# Reading a nanobody interface one replacement at a time

The surface that this nanobody covered on Mlr3986, a protein from Bacillota, ran along a helix and onto neighbouring strands and loops. The helix offered small nonpolar side chains flanked by charged ones, while the strands and loops held aspartates and a hydrophobic patch.

Target sequence, possibly one domain of the protein: MFDEFDDKEITKNQDGSFTVTTSLPEAITTYFQASNSYDSNLLAKCFAEDAILYDDGQNYHGPSAIKAHIIVANNDLLVKTDITNAIEKNSEMVITATLSGNFDGSPVALDYYFTMKDQKIVMLKIILAGD

Starting nanobody: EVQLLESGGGEVQPGGSLRLSCAASGFTLGSNHMSWYRQAPGKQREWVSVIYKNGGTDYAESVKGRFTISRDNAKNTLYLQMSSLRAEDTAVYYCAKAPSHTGLHKSYWGQGTLVTVKP

This is the structural model for those sequences.
Amino acid sequence: MFDEFDDKEITKNQDGSFTVTTSLPEAITTYFQASNSYDSNLLAKCFAEDAILYDDGQNYHGPSAIKAHIIVANNDLLVKTDITNAIEKNSEMVITATLSGNFDGSPVALDYYFTMKDQKIVMLKIILAGD
Amino acid sequence: EVQLLESGGGEVQPGGSLRLSCAASGFTLGSNHMSWYRQAPGKQREWVSVIYKNGGTDYAESVKGRFTISRDNAKNTLYLQMSSLRAEDTAVYYCAKAPSHTGLHKSYWGQGTLVTVKP
């Protein structure tokens, strides 16, 4: 059940009560769902037409290039990606995820820097967690 | 040892055609996703096309309808048939065995073959 439905963030109101809201954008949760199911069409729909992915020293422009790269990178190694942390900072959503699969050095932690526009991913940068 | 060797580049007039080849050794080409990339002078390397293990294909929007990726599994060779060539197609073309994410796996690239479309 990935459509957990509720967006939550925790806010303390001035009267002492709490309001709970979860703030992962739907395109980001769909990205990880599509990545884990190797669904290239669903993955492409997460991205703006002019989106840019940076990964492993290369830039990928547009949904067709991005989906082809992600599916190719993950499918051969049977990569499973598990989110372990999510922070919003500087207008970016920074997701830390553990990638496990059929590769030497599994598992590895990566940081995903998502920039959103109009409910679509417009920029994604993937780097080693903790730099 | 994985090796990729591109050939078939050259000079061509606008509207012309070329077929690029990529001879693979050290692995079974037909059991892998295989891609073409290109790098124009002063530009980042950009994705052109992929042929998946199952034989399906995808193309960059800029080359759809003009380029065709294919393979000959018996010869362990990848091809890119290029038609209706334009000046903006001038680049070094690279064959690649499935690049990966940062830190996961070594990417395997050929040395490249130059395509020049003369004005």
């Amino acid at each position: 059940m990935f459509d957990e439905f509720d967006d939550k963030e925790i806010t303390k109101n001035q009267d002492g009560s709490f309001t709970v809201t979860t703030s992962l954008p739907e395109a980001i949760t769909t990205y990880f769902q599509a990545s884990n199911s190797y669904d290239s069409n669903l993955l492409a729909k997460c991205f703006a037409e002019d989106a840019i992915l940076y990964d492993d020293g290369q830039n990928y422009h547009g949904p067709s290039a991005i989906k082809a790269h992600i599916i190719v990178a993950n499918n051969d190694l049977l990569v499973k990606t598990d989110i372990t942390n999510a922070i919003e900072k500087n207008s970016e959503m920074v997701i830390t995820a553990t990638l496990s699969g059929n590769f030497d050095g599994s598992p590895v932690a990566l940081d995903y820097y998502f920039t959103m526009k109009d409910q679509k991913i417009v920029m994604l940068k993937i780097i080693l967690a903790g730099d | 040892e994985v090796q990729l060797l591109e050939s078939g580049g050259g000079e061509v007039q606008p509207g012309g055609s070329l077929r690029l080849s990529c001879a693979a050794s050290g692995f079974t080409l037909g059991s892998n996703h295989m891609s073409w990339y290109r790098q124009a002078p002063g530009k980042q390397r950009e994705w052109v096309s992929v042929i998946y293990k199952n034989g399906g294909t995808d193309y960059a929007e800029s080359v759809k309808g003009r380029f065709t990726i294919s393979r000959d599994n018996a010869k362990n060779t990848l091809y890119l048939q290029m038609s209706s060539l334009r000046a903006e197609d001038t680049a070094v073309y690279y064959c690649a065995k499935a690049p990966s994410h940062t830190g996961l796996h070594k990417s395997y690239w050929g040395q490249g073959t130059l395509v020049t479309v003369k004005p």

All structures and binding outcomes here were predicted, not measured. A script made each mutant from the incumbent, meaning the best design so far. Residues are numbered sequentially along each chain, without an antibody numbering scheme, and every replacement was in the nanobody.

## His101→Tyr

His101, in the CDR3 loop, hydrogen-bonded to the target's Asp55 and Asn74 and rested against its Asp55, Ala73 and Leu110. With tyrosine there, predicted affinity was about the same, and the starting design remained the incumbent.

Tyr101 gave up those hydrogen bonds and lay against target His69, Ala73 and Leu99. The nanobody's Ser100 and Gly103 gained hydrogen bonds to target Asp56, while its Thr102 lost contact with that residue and its Tyr37 lost a bond to target Tyr60. Gains and losses may have balanced.

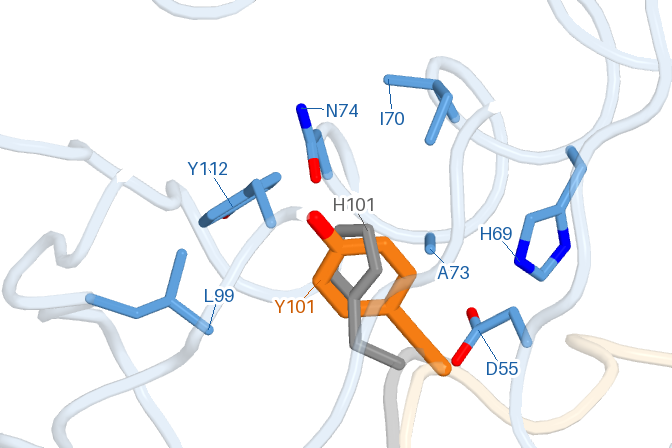
His101→Tyr, with the old side chain gray, the new one orange and target residues, including Asp55, His69 and Ala73, blue. In every panel, a dashed line is a polar contact in that particular model; a bond that most other predictions lack is treated as absent in the text.

## His101→Gln

Glutamine next replaced the same histidine beside target Asp55 and Asn74. Computed binding went down sharply, and the nanobody could not be placed reliably. Glutamine can form hydrogen bonds but has no ring, which suggests that the flat packing surface shared by histidine and tyrosine mattered.

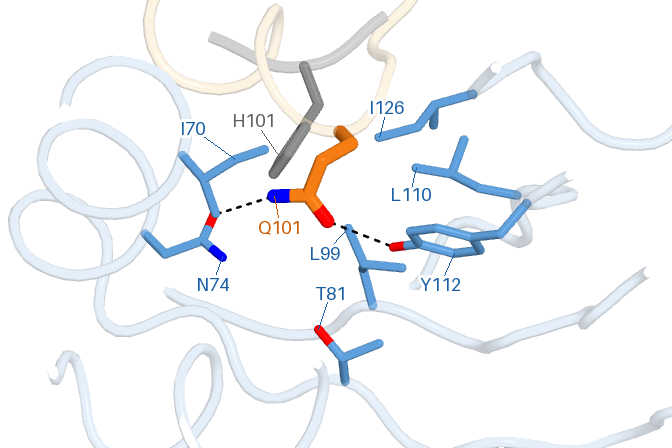
His101→Gln among target residues including Asn74, Leu99 and Leu110.

## Ser107→Lys

Ser107 in CDR3, which only grazed target Asp56, became lysine. The replacement was predicted to be very damaging, and no trustworthy complex emerged. So faint an original contact does not explain the loss.

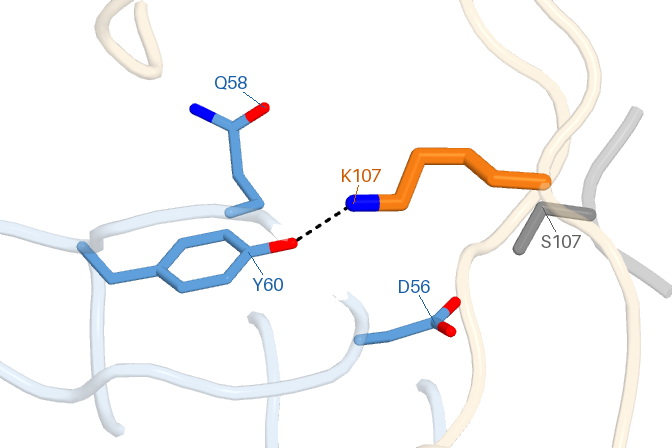
Ser107→Lys near target Asp56, Gln58 and Tyr60.

## Tyr52→Leu

Tyr52 in CDR2 leaned on Val72 of the target helix and was changed to leucine. Predicted affinity was far lower, with no dependable binding geometry. Although leucine is hydrophobic, its branched shape may cover the helix less well than a broad ring.

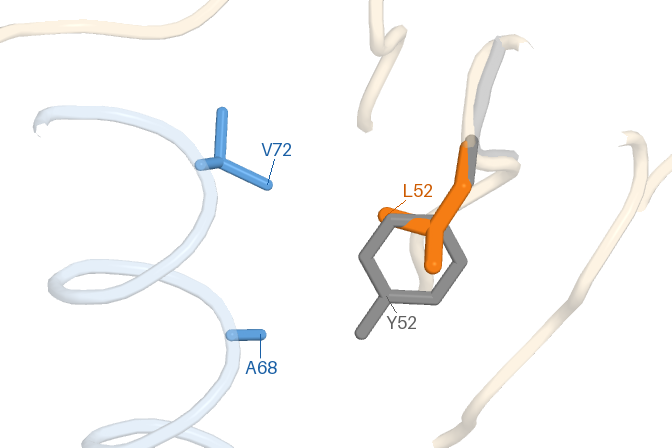
Tyr52→Leu beside target Ala68 and Val72.

## His101→Asn

This mutant put asparagine in place of His101, the hydrogen-bond partner of target Asp55 and Asn74. Predicted affinity decreased steeply, leaving the arrangement of the complex uncertain. Both amides had now fared far worse than tyrosine, strengthening the case for an aromatic ring.

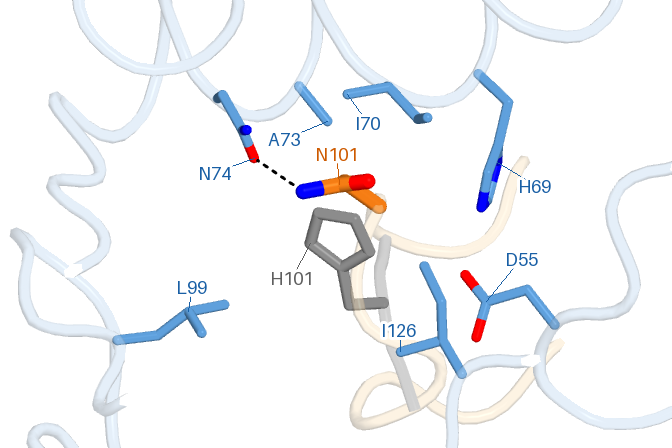
His101→Asn with target residues including Asp55, Ala73 and Asn74.

## Asn32→His

Asn32 in CDR1, which had no consistent contact with the target, became histidine. Computed binding went up, and this mutant became the incumbent.

His32 itself only brushed target Asp76. However, the neighbouring His33 gained packing and a hydrogen bond with target Asn75, and the nanobody's Tyr52 reached target Ile71. The benefit may have been indirect, through the way the loops settled on the helix.

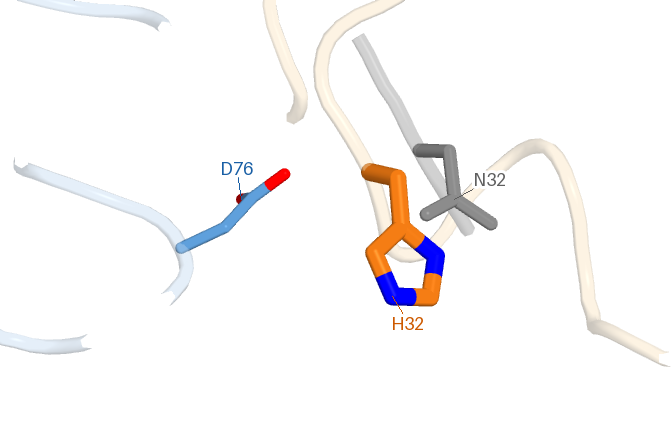
Asn32→His next to target Asp76.

## Lys53→Tyr

In the new incumbent, Lys53 of CDR2 formed a salt bridge with target Asp76 and a hydrogen bond with target Asn75. Tyrosine at this position was expected to hurt badly. No reliable complex was obtained, plausibly because a neutral ring cannot supply the charge that paired with the aspartate.

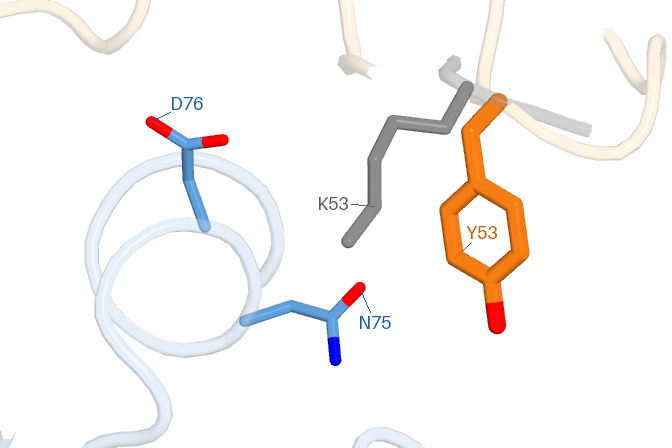
Lys53→Tyr beside target Asn75 and Asp76.

## Leu104→Tyr

Leu104 in CDR3 nestled against the target's Leu99, Phe103 and Val108. Replacing it with tyrosine greatly decreased predicted affinity and left the nanobody without a convincing placement. The patch may not accommodate a larger, stiffer side chain with a polar tip.

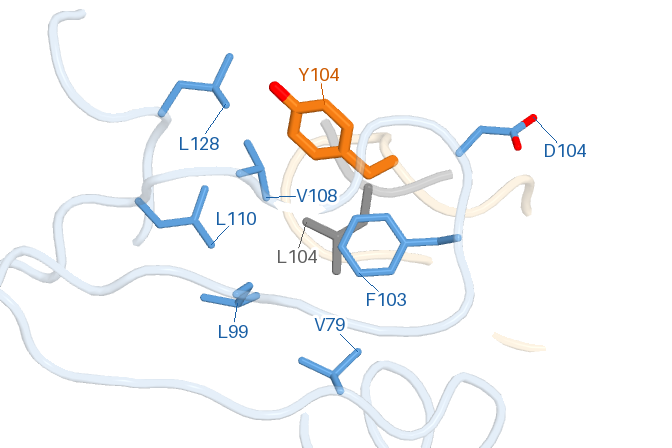
Leu104→Tyr among target residues including Leu99, Phe103 and Val108.

## Leu104→Glu

The same leucine, on the same hydrophobic patch, was changed to glutamate. Computed binding fell a long way, and the bound structure was unresolved. Burying a carboxylate among nonpolar groups strips away water with little in return, a likely cost here.

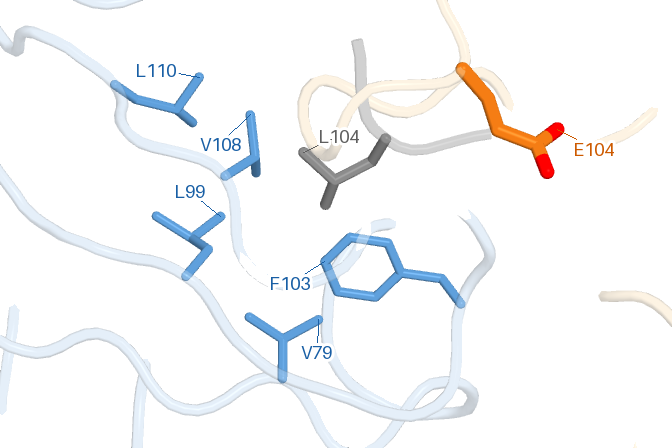
Leu104→Glu with target Val79, Leu99, Phe103, Val108 and Leu110.

## Asp58→Glu

Asp58 in CDR2, which formed a salt bridge with target Lys67, was lengthened to glutamate. Predicted affinity was much lower. Glu58 nevertheless kept the bridge and also packed against that lysine, so the contacts do not account for the result. The extra reach may have fitted poorly.

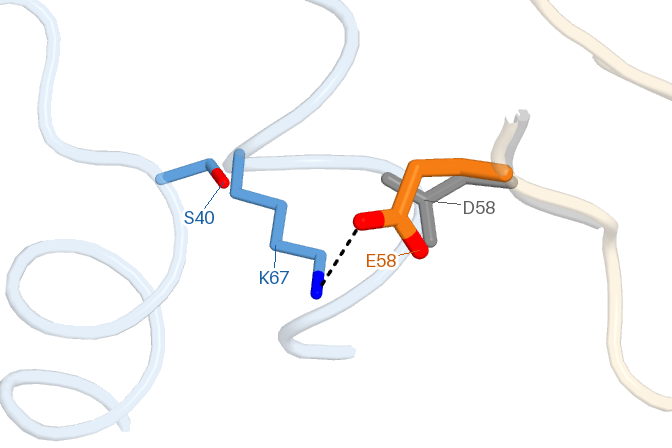
Asp58→Glu near target Ser40 and Lys67.

## Leu104→Asp

Aspartate took the place of Leu104 opposite target Leu99, Phe103 and Val108. It was predicted to be highly damaging, and no credible bound arrangement appeared. Aspartate branches much as leucine does, so shape without hydrophobic character seemed insufficient.

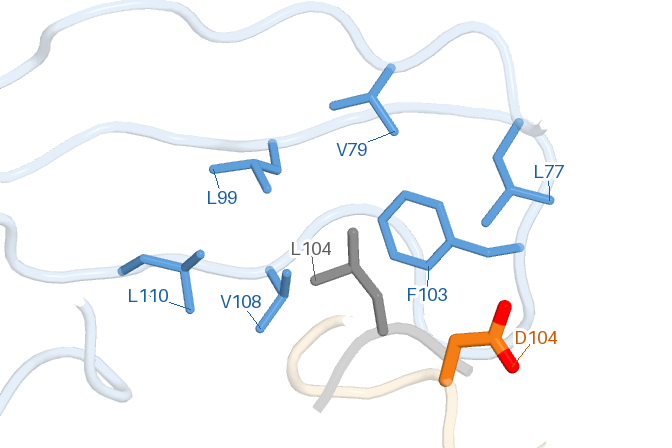
Leu104→Asp amid target residues including Leu99, Phe103 and Val108.

## Tyr59→Ser

Tyr59 in CDR2, in marginal contact with target Ser64, was trimmed to serine. Predicted affinity decreased, and the incumbent stayed. Ser59 kept the faint contact, but the nanobody's Lys53 lost its hydrogen bond to target Asn75. The ring may have helped support the loop.

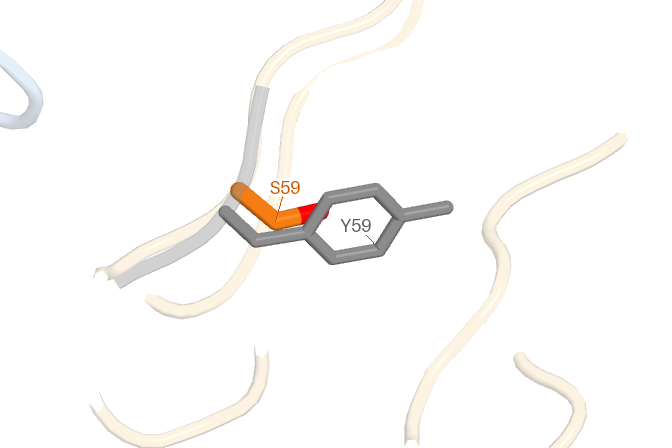
Tyr59→Ser, with no target residue near enough to be drawn.

## Pro99→Ala

Pro99 in CDR3 lightly touched target Tyr60, His69, Val72 and Ala73. Alanine there was predicted to be advantageous, and it joined His32 in the incumbent.

Ala99 kept the same light contacts, while the nanobody's Leu104 lost its packing against target Leu99. These contacts offer no clear reason for the gain, though removing proline's ring may have let the backbone relax.

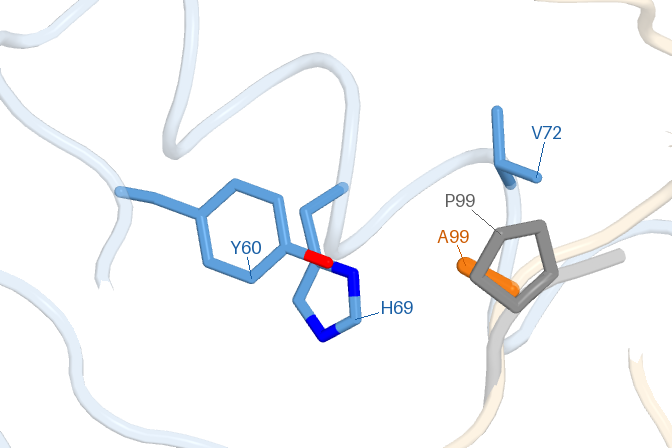
Pro99→Ala beside target Tyr60, His69 and Val72.

## Leu104→Lys

Leu104, now resting on target Phe103 and Val108, became lysine. Computed binding went down heavily.

Lys104 merely skimmed target Asp104, Val108 and Leu128. The nanobody's His105 gained packing against target Phe103, but its Tyr37 lost the hydrogen bond to target Tyr60, and its Thr102 lost a backbone bond to target Asp55. The patch apparently suited neither sign of charge.

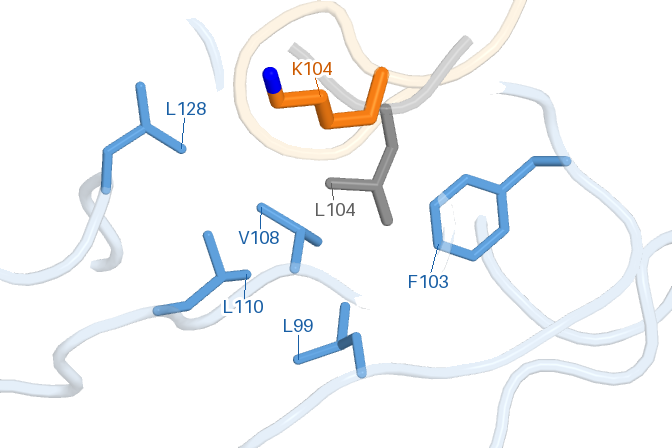
Leu104→Lys with target residues including Phe103, Val108 and Leu128.

## Asp58→Asn

Asp58, the salt-bridge partner of target Lys67, was exchanged for asparagine. Predicted affinity dropped sharply, and the complex could not be modelled with confidence. Since asparagine kept the size and glutamate had kept the charge, the position probably needed both.

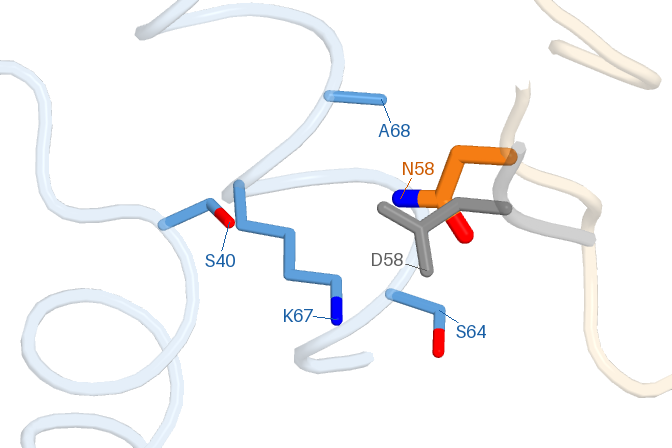
Asp58→Asn near target Ser40, Ser64, Lys67 and Ala68.

## Ala98→Gly

Ala98 in CDR3, in glancing contact with target Val72, became glycine. Predicted affinity increased, making this mutant the incumbent. Gly98 remained just in touch with that valine, while the adjacent Ala99 now packed against target Ala73. A more flexible backbone may have let the loop sit closer to the helix.

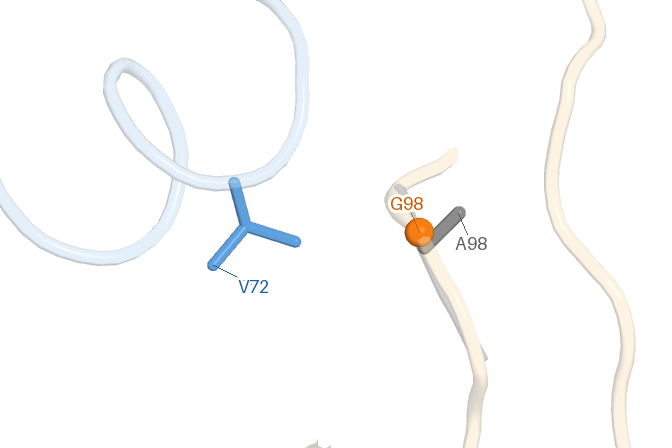
Ala98→Gly next to target Val72.

## Asn32→His/Ala98→Gly/Pro99→Ala

The best design overall carried these three replacements. Its predicted affinity was far higher than that of the starting nanobody, and its interface was modelled with confidence.

Final sequence: EVQLLESGGGEVQPGGSLRLSCAASGFTLGSHHMSWYRQAPGKQREWVSVIYKNGGTDYAESVKGRFTISRDNAKNTLYLQMSSLRAEDTAVYYCAKGASHTGLHKSYWGQGTLVTVKP

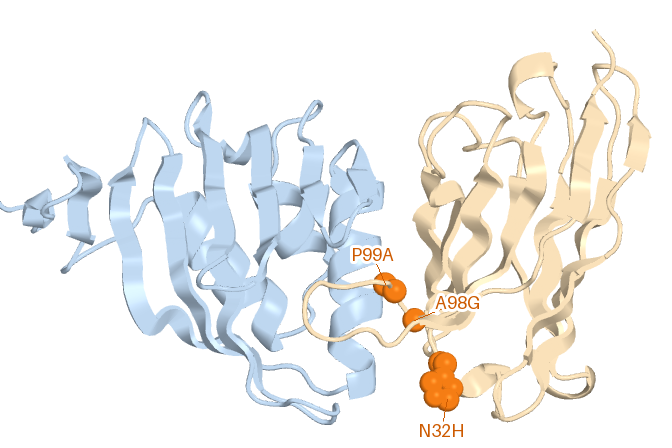
The whole final complex, with the target pale blue, the nanobody pale orange and the Asn32→His/Ala98→Gly/Pro99→Ala replacements as orange spheres.

## What this target wants from a binder

Along the helix, the predictions favored nonpolar cover flanked by complementary charges. The nanobody's aromatic Tyr52 lay on target Ile71, its short, acidic Asp58 paired with target Lys67, and its basic Lys53 paired with target Asp76. Its His33, Trp47 and Val50 also covered the helix, although they were never varied.

In CDR3, the predictions favored a ring at position 101, either histidine or tyrosine, and leucine at 104, which finished against target Val79 and Phe103. Between them, the unvaried Thr102 hydrogen-bonded to target Asp55 and to the backbone of target Asp56 and Ile126.

The computed gains came from positions with little initial contact: histidine at 32 and small residues at 98 and 99. The predictions argued against amides at 101, charge or tyrosine at 104, a longer or neutral side chain at 58, leucine at 52, tyrosine at 53, serine at 59 and lysine at 107.